The target is a winged helix-turn-helix domain-containing protein from Bacillales.

Target sequence: MACMTDTGHLSESAKKLLKSIEKDNLTAQEISKKVGLPLFKVRSSLREMEELDLVVKDGDKFKMAPRAKEYFG

Starting nanobody, numbered sequentially along its chain: EVQLQASGGGFVQPGGSLRLSCAASGATSSIYAVGWFRQAPGKEREFVSAIMWSSGDTHYYADSVKGRFTISRDNSKNTVYLQMNSLRAEDTATYYCAWEKEDYSGEYTDYWGQGTQVTVSS

Computed backbone of the complex, before any changes:
């Protein structure tokens, strides 16, 4: 799974994405522009993170789920 | 519109190499990024690699392929390549290329090619 390592930790790109929505709810396009990642990569990562309950979708925007905060101190 | 031709797949033993190609025809130079995705049977499509079209040196890799796969482009041919080295059984999948364009309203549109099968097995 692209957002998780073999040992069950978040990848560096997943951490960067989650950090971008730590304080704000953003659309996939806004995330893409903020972090400098291609939109299709951001969309793929968000889908995986939603399946893992790391992000929550609210309309077109995404916010960090409570579980994801365990990966940031 | 944009028509994508992906090729280069095949059967290879573990440790082997393959080079995938994705050629585009039709569309103008408003391309934002080009990427490769893969989908194994029973799994969701996952990101593999991408290259930003505005700079040929800006590229991204999924952690599972870093150090083994290299994305590159040939501007003169509107073609993107994926060099796949040190292939493993878990790399077996249908590989898709996608071209991402920004339309005049600022919205991104993805165009997908037909997949090319990569099978890694002894």
């Amino acid at each position: 799974m692209a957002c998780m390592t073999d040992t069950g930790h978040l990848s560096e790109s997943a951490k960067k994405l989650l950090k971008s929505i730590e304080k704000d709810n953003l659309t996939a396009q806004e995330i893409s522009k903020k972090v400098g990642l291609p939109l299709f990569k951001v969309r793929s990562s968000l889908r995986e993170m939603e399946e893992l309950d790391l992000v929550v979708k609210d309309g077109d925007k995404f916010k960090m789920a409570p579980r994801a905060k365990e990966y940031f101190g | 519109e944009v028509q994508l031709q992906a090729s280069g797949g095949g059967f290879v033993q573990p440790g082997g190499s393959l080079r995938l190609s994705c050629a585009a025809s039709g569309a103008t130079s408003s391309i934002y990024a080009v990427g490769w995705f893969r989908q194994a049977p029973g799994k969701e499509r996952e990101f593999v690699s991408a290259i930003m079209w505005s700079s040929g040196d800006t590229h991204y890799y999924a952690d599972s392929v870093k150090g083994r796969f290299t994305i590159s482009r040939d501007n003169s041919k509107n073609t993107v390549y994926l060099q796949m080295n040190s292939l493993r059984a878990e790399d077996t999948a249908t590989y898709y290329c996608a071209w991402e364009k920004e339309d005049y309203s600022g919205e991104y549109t993805d165009y997908w090619g037909q997949g090319t099968q990569v099978t890694v097995s002894s």

All structures and binding effects described here are computed, and none is measured.

## Design 1: D110T

The starting nanobody has no reliable modelled position on the target, so D110 in its CDR3 loop has no contacts to report. What happens when this aspartate becomes threonine?

Prediction: The design ranks higher and becomes the parent, the design on which further edits are made. T110 rests against target F40. A neutral side chain with a methyl group probably suits that aromatic ring better than a carboxylate does.

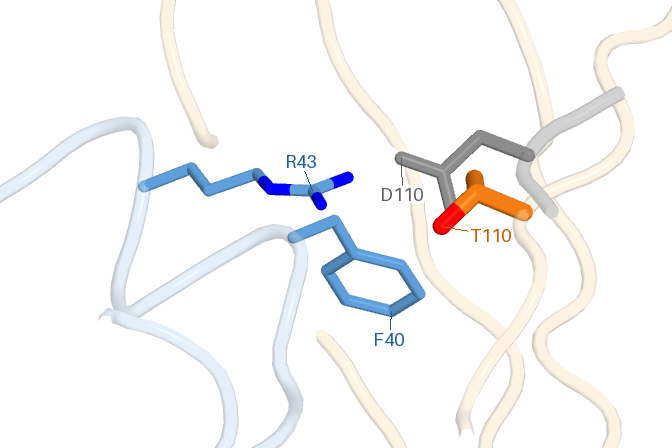
D110T beside target F40 and R43, with the old side chain gray, the new one orange and the target residues blue. The close-ups each come from a single predicted structure, whose polar contacts are dashed; the discussion ignores those that don't recur across predictions.

## Design 2: W99V

W99, also in CDR3, makes no consistent contact with the target. Can the much smaller valine take its place?

Prediction: Predicted binding is weaker, and the parent keeps W99. The binder loses its well-defined placement. Direct contacts do not explain this, though the tryptophan may support the loop in this parent.

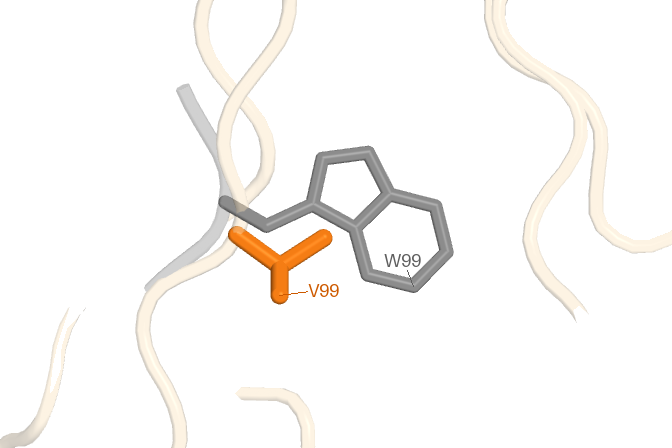
W99V, with no target residue near enough to be drawn.

## Design 3: E100L

E100 in CDR3 lies against target L39 and F40 and hydrogen-bonds to their backbone. How does leucine fare beside these two hydrophobic residues?

Prediction: The edit brings a large predicted loss and leaves no dependable pose. Leucine's side chain cannot form hydrogen bonds, which suggests that the target's backbone needs a polar partner here, however greasy its side chains are.

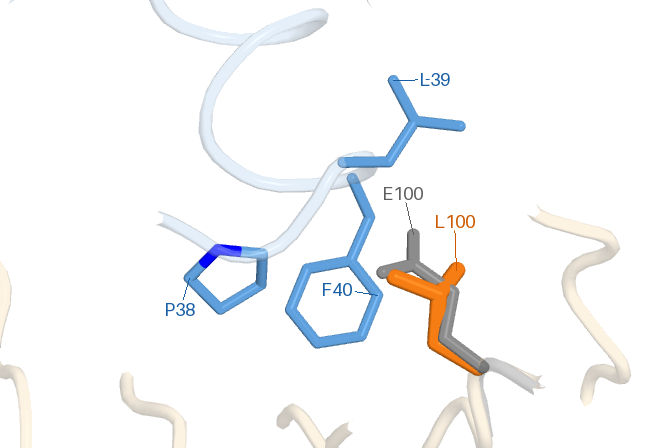
E100L laid onto the parent's pose, with target P38, L39 and F40.

## Design 4: A33S and Y104S

A33 in CDR1 sits against target P38 and F40, while Y104 in CDR3 has no lasting target contact. What does serine do at both positions?

Prediction: This design is expected to be a weaker binder, and its placement is uncertain. A hydroxyl may be unwelcome between two nonpolar rings, but losing the tyrosine could also matter.

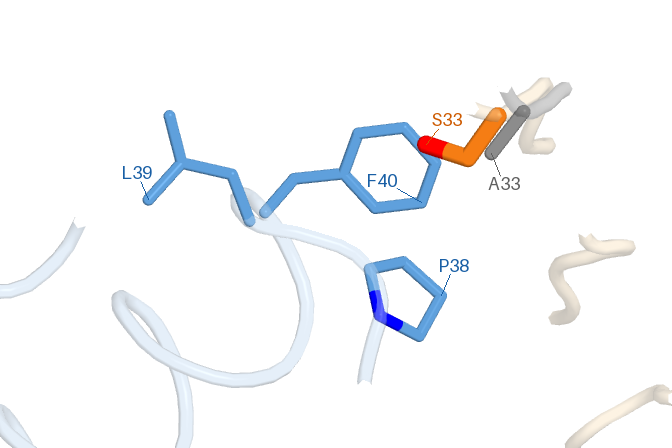
A33S with target P38, L39 and F40.

## Design 5: Y32E and Y108W

Y32 in CDR1 grazes target S32, G36, L37 and P38. Y108 in CDR3 lies against target Q29, S32, K33 and L39 and hydrogen-bonds to K33. What if the first becomes glutamate and the second tryptophan?

Prediction: Predicted binding is greatly reduced, with no trustworthy pose. The new charge near a mostly nonpolar loop, the bulkier ring or the loss of Y108's hydroxyl could each contribute.

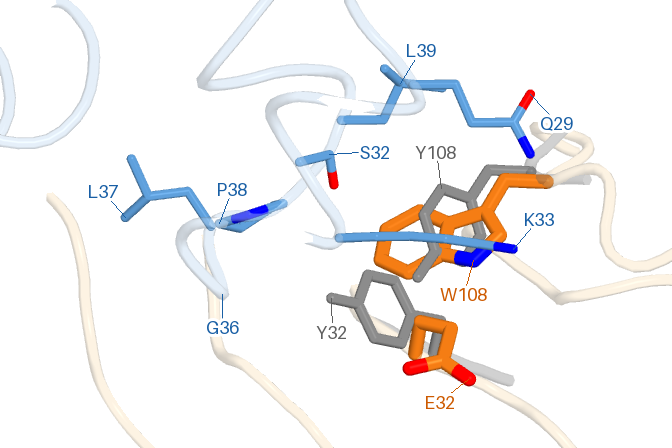
Y108W and Y32E with target Q29, S32, K33 and G36 through L39.

## Design 6: A50S and Y108W

A50 in CDR2 touches target F40, and Y108 still lies along target Q29, S32, K33 and L39. How does Y108W do when paired with serine at 50?

Prediction: The design ranks lower and cannot be placed reliably. Tryptophan is a suspect in both pairs, but neither isolates it, and a hydroxyl beside F40 may carry its own cost.

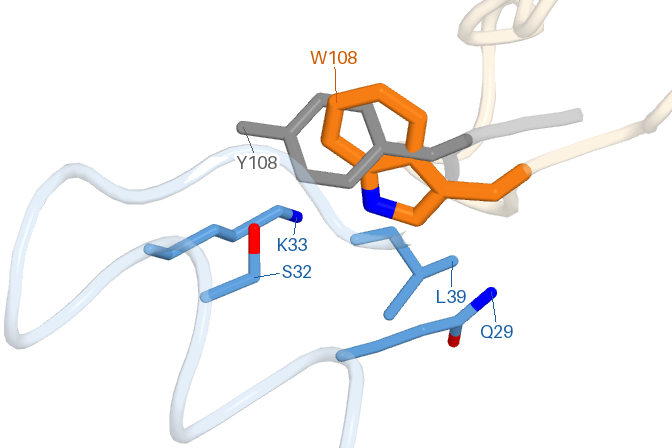
Y108W with target Q29, S32, K33 and L39.

## Design 7: M52Y

M52 in CDR2 leans on target P38. Aromatic rings often stack on proline, but they need more room than methionine. What does tyrosine do here?

Prediction: The result is a predicted loss, without a clear pose. The rigid ring may fit poorly where a flexible chain can adapt.

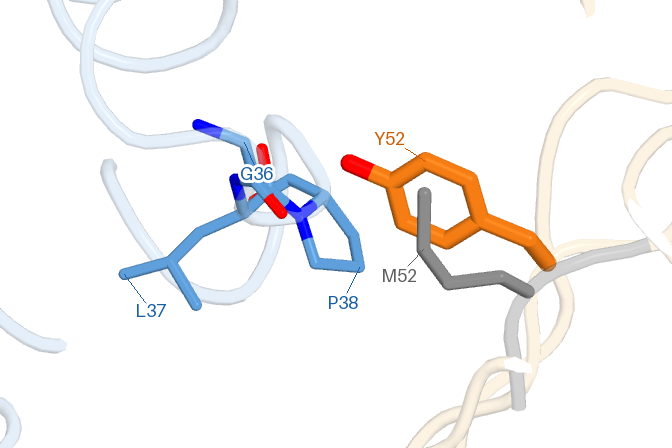
M52Y with target G36, L37 and P38.

## Design 8: E100D

The parent still carries only D110T, and its E100 hydrogen-bonds to the backbone of target L39 and F40. What follows if aspartate offers the same charge on a chain one carbon shorter?

Prediction: Predicted binding is much stronger, and E100D is carried forward. D100 keeps the same hydrogen bonds and packing. Elsewhere, binder E107 now meets target Q29, binder Y60 loses its contacts with target G36 and P38, and Y108 loses its hydrogen bond to target K33. These changes do not readily explain the gain. The shorter side chain may hold its carboxylate in place with less strain.

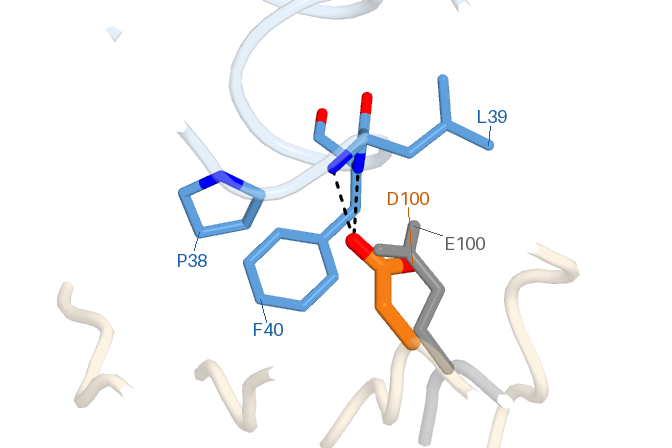
E100D with target P38, L39 and F40.

## Design 9: Y108G

Y108 now covers target S32, K33 and L39, while its backbone hydrogen-bonds to target Q29. Is the backbone alone, as glycine, enough?

Prediction: Predicted binding is reduced. G108 only brushes target Q29, L39 and R43, and the hydrogen bond is gone. Binder M52 and Y60 gain contacts around target G36, but Y60 leaves target K41 and E107 leaves Q29. A side chain at 108 probably both supplies packing and steadies the loop.

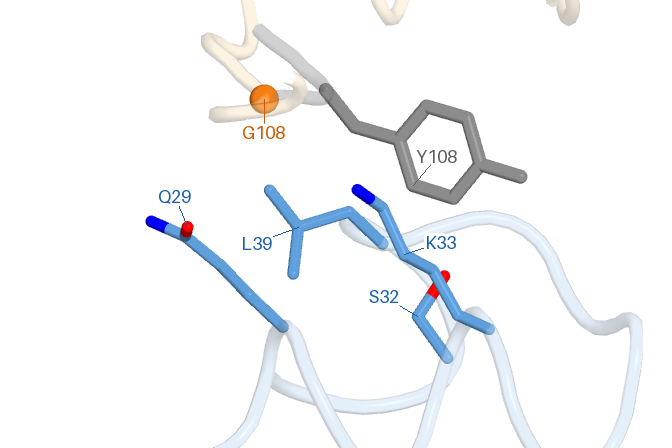
Y108G with target Q29, S32, K33 and L39.

## Design 10: A33E and G106F

Binder A33 sits against target P38 and F40, and the backbone of G106 in CDR3 hydrogen-bonds to target K33. What happens when these small residues become glutamate and phenylalanine, respectively?

Prediction: The design ranks far lower and has no settled pose. Glutamate may force charge and bulk into a tight nonpolar spot, or phenylalanine may disturb a turn that relies on glycine.

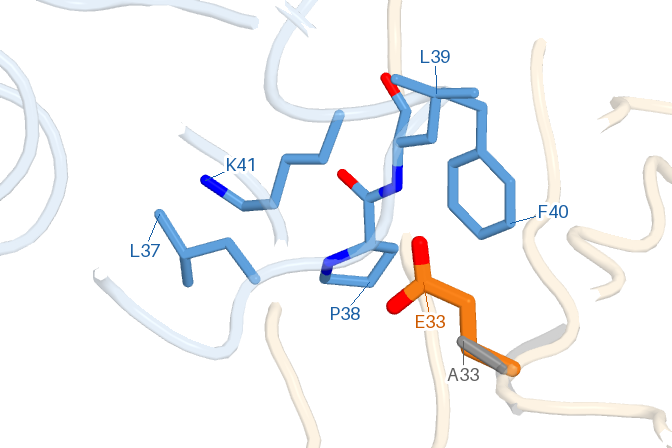
A33E laid onto the parent's pose, with target L37 through K41.

## Design 11: Y108R and T110N

Y108 contacts target Q29, S32, K33 and L39, and T110 touches target F40. How do the more polar arginine at 108 and asparagine at 110 compare?

Prediction: The pair is expected to make a weaker binder. Yet R108 keeps the tyrosine's contacts and adds hydrogen bonds to target S32. N110 lies against L39 and F40 and bonds to target R43, and binder E107 bonds to Q29. The contacts do not account for the loss, although new hydrogen bonds may fail to repay the cost of taking polar groups out of water.

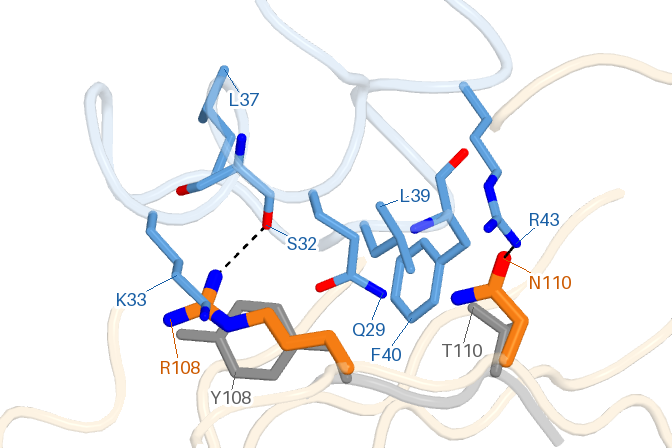
Y108R and T110N with target Q29, S32, K33, L39, F40 and R43.

## Design 12: E107H and Y108K

E107 in CDR3 rests on target Q29, next to Y108 and its contacts with target Q29, S32, K33 and L39. What do histidine at 107 and lysine at 108 bring?

Prediction: Predicted binding is improved, and both edits enter the parent. H107 adds a hydrogen bond to Q29. K108 keeps the backbone bond to Q29, lies along S32 and L39, and hydrogen-bonds to S32. Contacts to K33 from positions 106 and 108 are lost. Better polar pairing with this target helix may explain the gain, but neither edit can be credited alone.

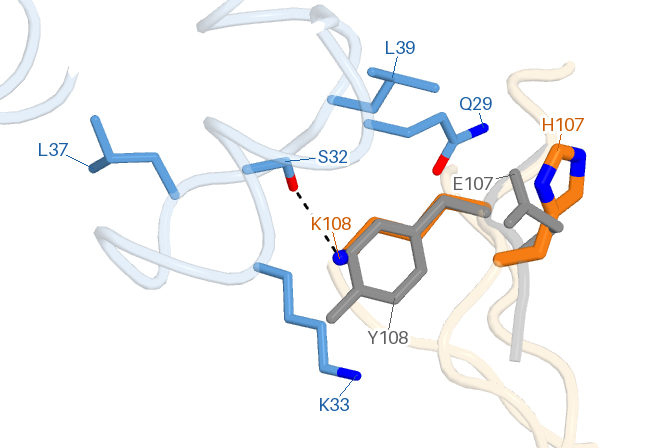
Y108K and E107H with target Q29, S32, K33, L37 and L39.

## Design 13: A50P and D100R

Binder A50 touches target F40, and D100 holds the backbone of target L39 and F40. What is the effect of proline at 50 with arginine at 100?

Prediction: Predicted binding is much weaker, and no reliable pose remains. Arginine is long and donates hydrogen bonds where aspartate accepts them, so it probably cannot serve the same backbone groups. Proline may also distort the binder's strand.

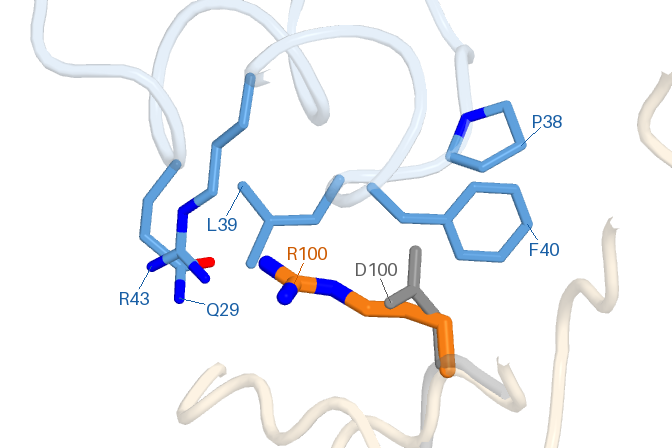
D100R laid onto the parent's pose, with target Q29, P38, L39, F40 and R43.

## Design 14: V34M and W99V

V34 in CDR1 and W99 in CDR3 each only skim target F40. What happens when valine at 99 is tried on the present parent, together with methionine at 34?

Prediction: There is a predicted gain, and both edits are kept. The new residues also make only glancing contact with F40, so any benefit may lie in the binder's internal packing. W99V alone ranks lower in design 2, and either M34 or the intervening edits could account for the difference.

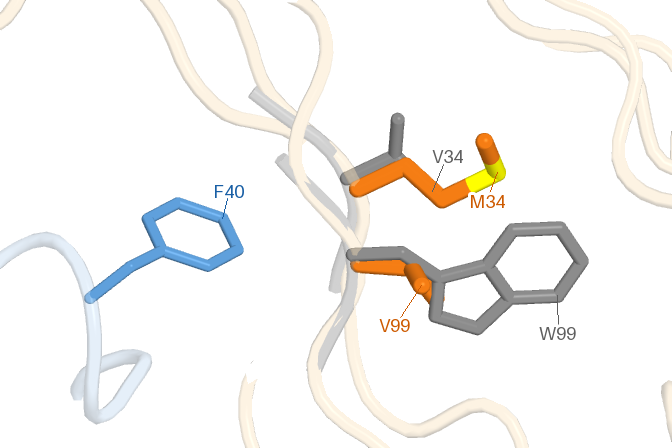
V34M and W99V with target F40.

## Design 15: A98M

A98, at the base of CDR3, sits against target F40. What does the longer hydrophobic side chain of methionine do there?

Prediction: This is expected to be a much weaker binder. M98 still meets F40, but the pose shifts. Binder A33 leaves target P38, binder F37 leaves target S44, and binder F47 moves from target K41 to F40 and S44. Binder Y32 gains a hydrogen bond to the backbone of target L39. The extra bulk probably keeps F40 from seating as before.

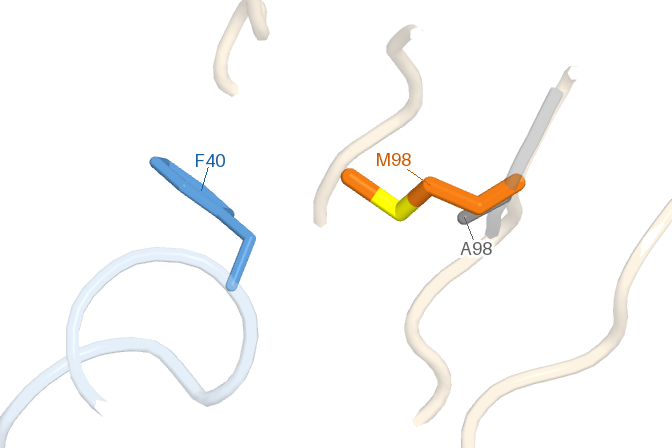
A98M with target F40, the parent laid onto the new pose.

## Design 16: M52L and S105Q

M52 leans on target P38, while S105 in CDR3 scarcely reaches target K33. How do leucine at 52 and glutamine at 105 fare?

Prediction: Predicted binding is essentially unchanged, so the parent stays. L52 keeps the P38 contact, suggesting that another aliphatic chain can do this job. The backbone of Q105 hydrogen-bonds to K33, with no evident net benefit.

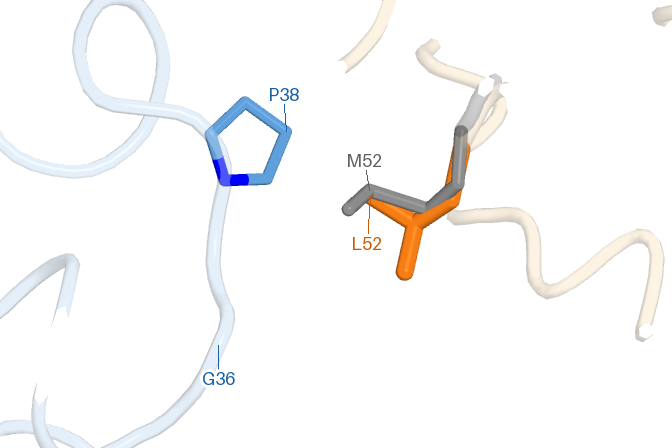
M52L with target G36 and P38.

## Design 17: H107N

H107 touches target Q29 and hydrogen-bonds to it. What changes with asparagine, a smaller polar residue?

Prediction: The design ranks about level with the parent, which keeps H107. N107 gives up Q29 and hydrogen-bonds to target K33, so one polar contact appears to substitute for another.

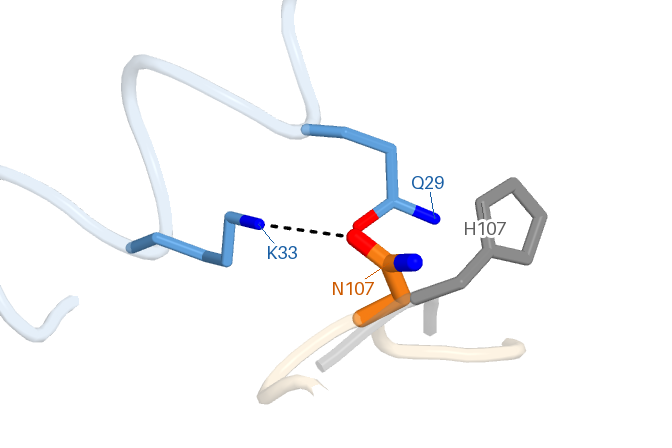
H107N with target Q29 and K33.

## Design 18: G35N

G35 in CDR1 makes only faint contact with target F40. What happens when asparagine puts a side chain there?

Prediction: The predicted loss is large, and the binder can no longer be placed with confidence. The space that glycine leaves open may be where the F40 ring needs to sit.

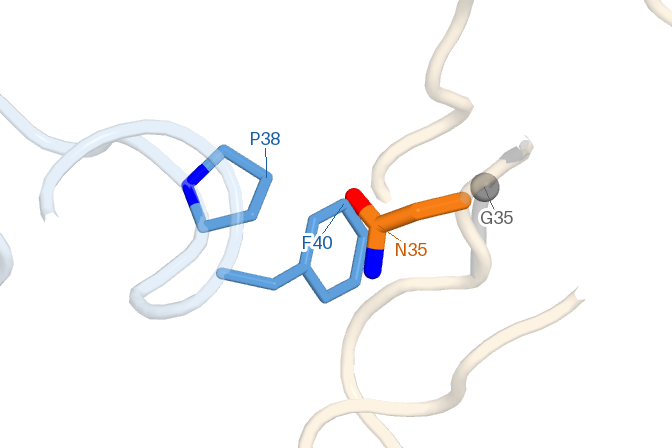
G35N laid onto the parent's pose, with target P38 and F40.

## Design 19: G35K

Lysine is longer and more flexible than asparagine. How does it do in place of G35, at the edge of target F40?

Prediction: It too ranks far lower, with no dependable pose. Crowding would explain both results, though both side chains are polar and burying them could also be costly.

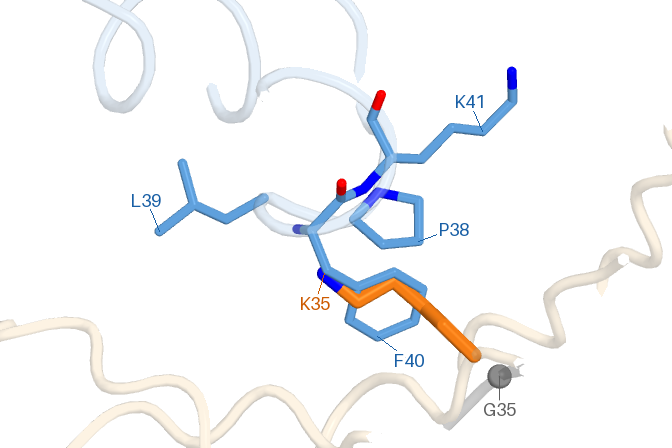
G35K laid onto the parent's pose, with target P38, L39, F40 and K41.

## The final design

Design 14 is the best overall. It carries V34M, W99V, E100D, E107H, Y108K and D110T, ranks far higher than the starting nanobody, and has a confidently predicted interface.

Final sequence: EVQLQASGGGFVQPGGSLRLSCAASGATSSIYAMGWFRQAPGKEREFVSAIMWSSGDTHYYADSVKGRFTISRDNSKNTVYLQMNSLRAEDTATYYCAVDKEDYSGHKTTYWGQGTQVTVSS

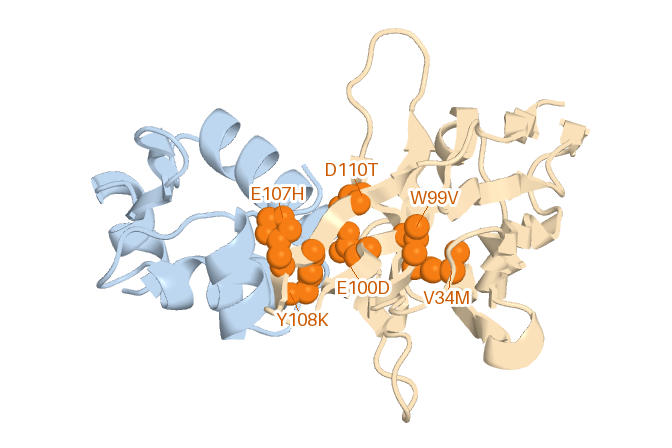
The whole final complex, with the target pale blue, the binder pale orange and the side chains that differ from the start as orange spheres.

## What this target wants

The predictions favor a binder that surrounds target F40 and leaves it room. Binder A33, F37, A50, A98 and T110 meet that residue, with G35 close by. Small residues are favored at 33, 35, 50 and 98, most clearly at 35 and 98, where single edits test the point. At 110, threonine is favored over aspartate.

The backbone of target L39 and F40 calls for a hydrogen-bond acceptor at binder position 100, where aspartate ranks far above glutamate, and glutamate far above leucine. Nearby, binder Y32, A33 and M52 cover target P38, with an aliphatic chain preferred to tyrosine at 52. Framework residues F47 and Y60 lie against target K41.

Along the helix bearing target Q29 and S32, the predictions favor histidine or asparagine at 107 together with lysine at 108, which both packs and hydrogen-bonds. They also favor the binder pair M34 and V99, despite its minimal target contact.

They argue against adding bulk or charge to the pocket around F40, removing the carboxylate at 100, stripping the side chain from 108, and assuming that extra hydrogen bonds alone will make a better design.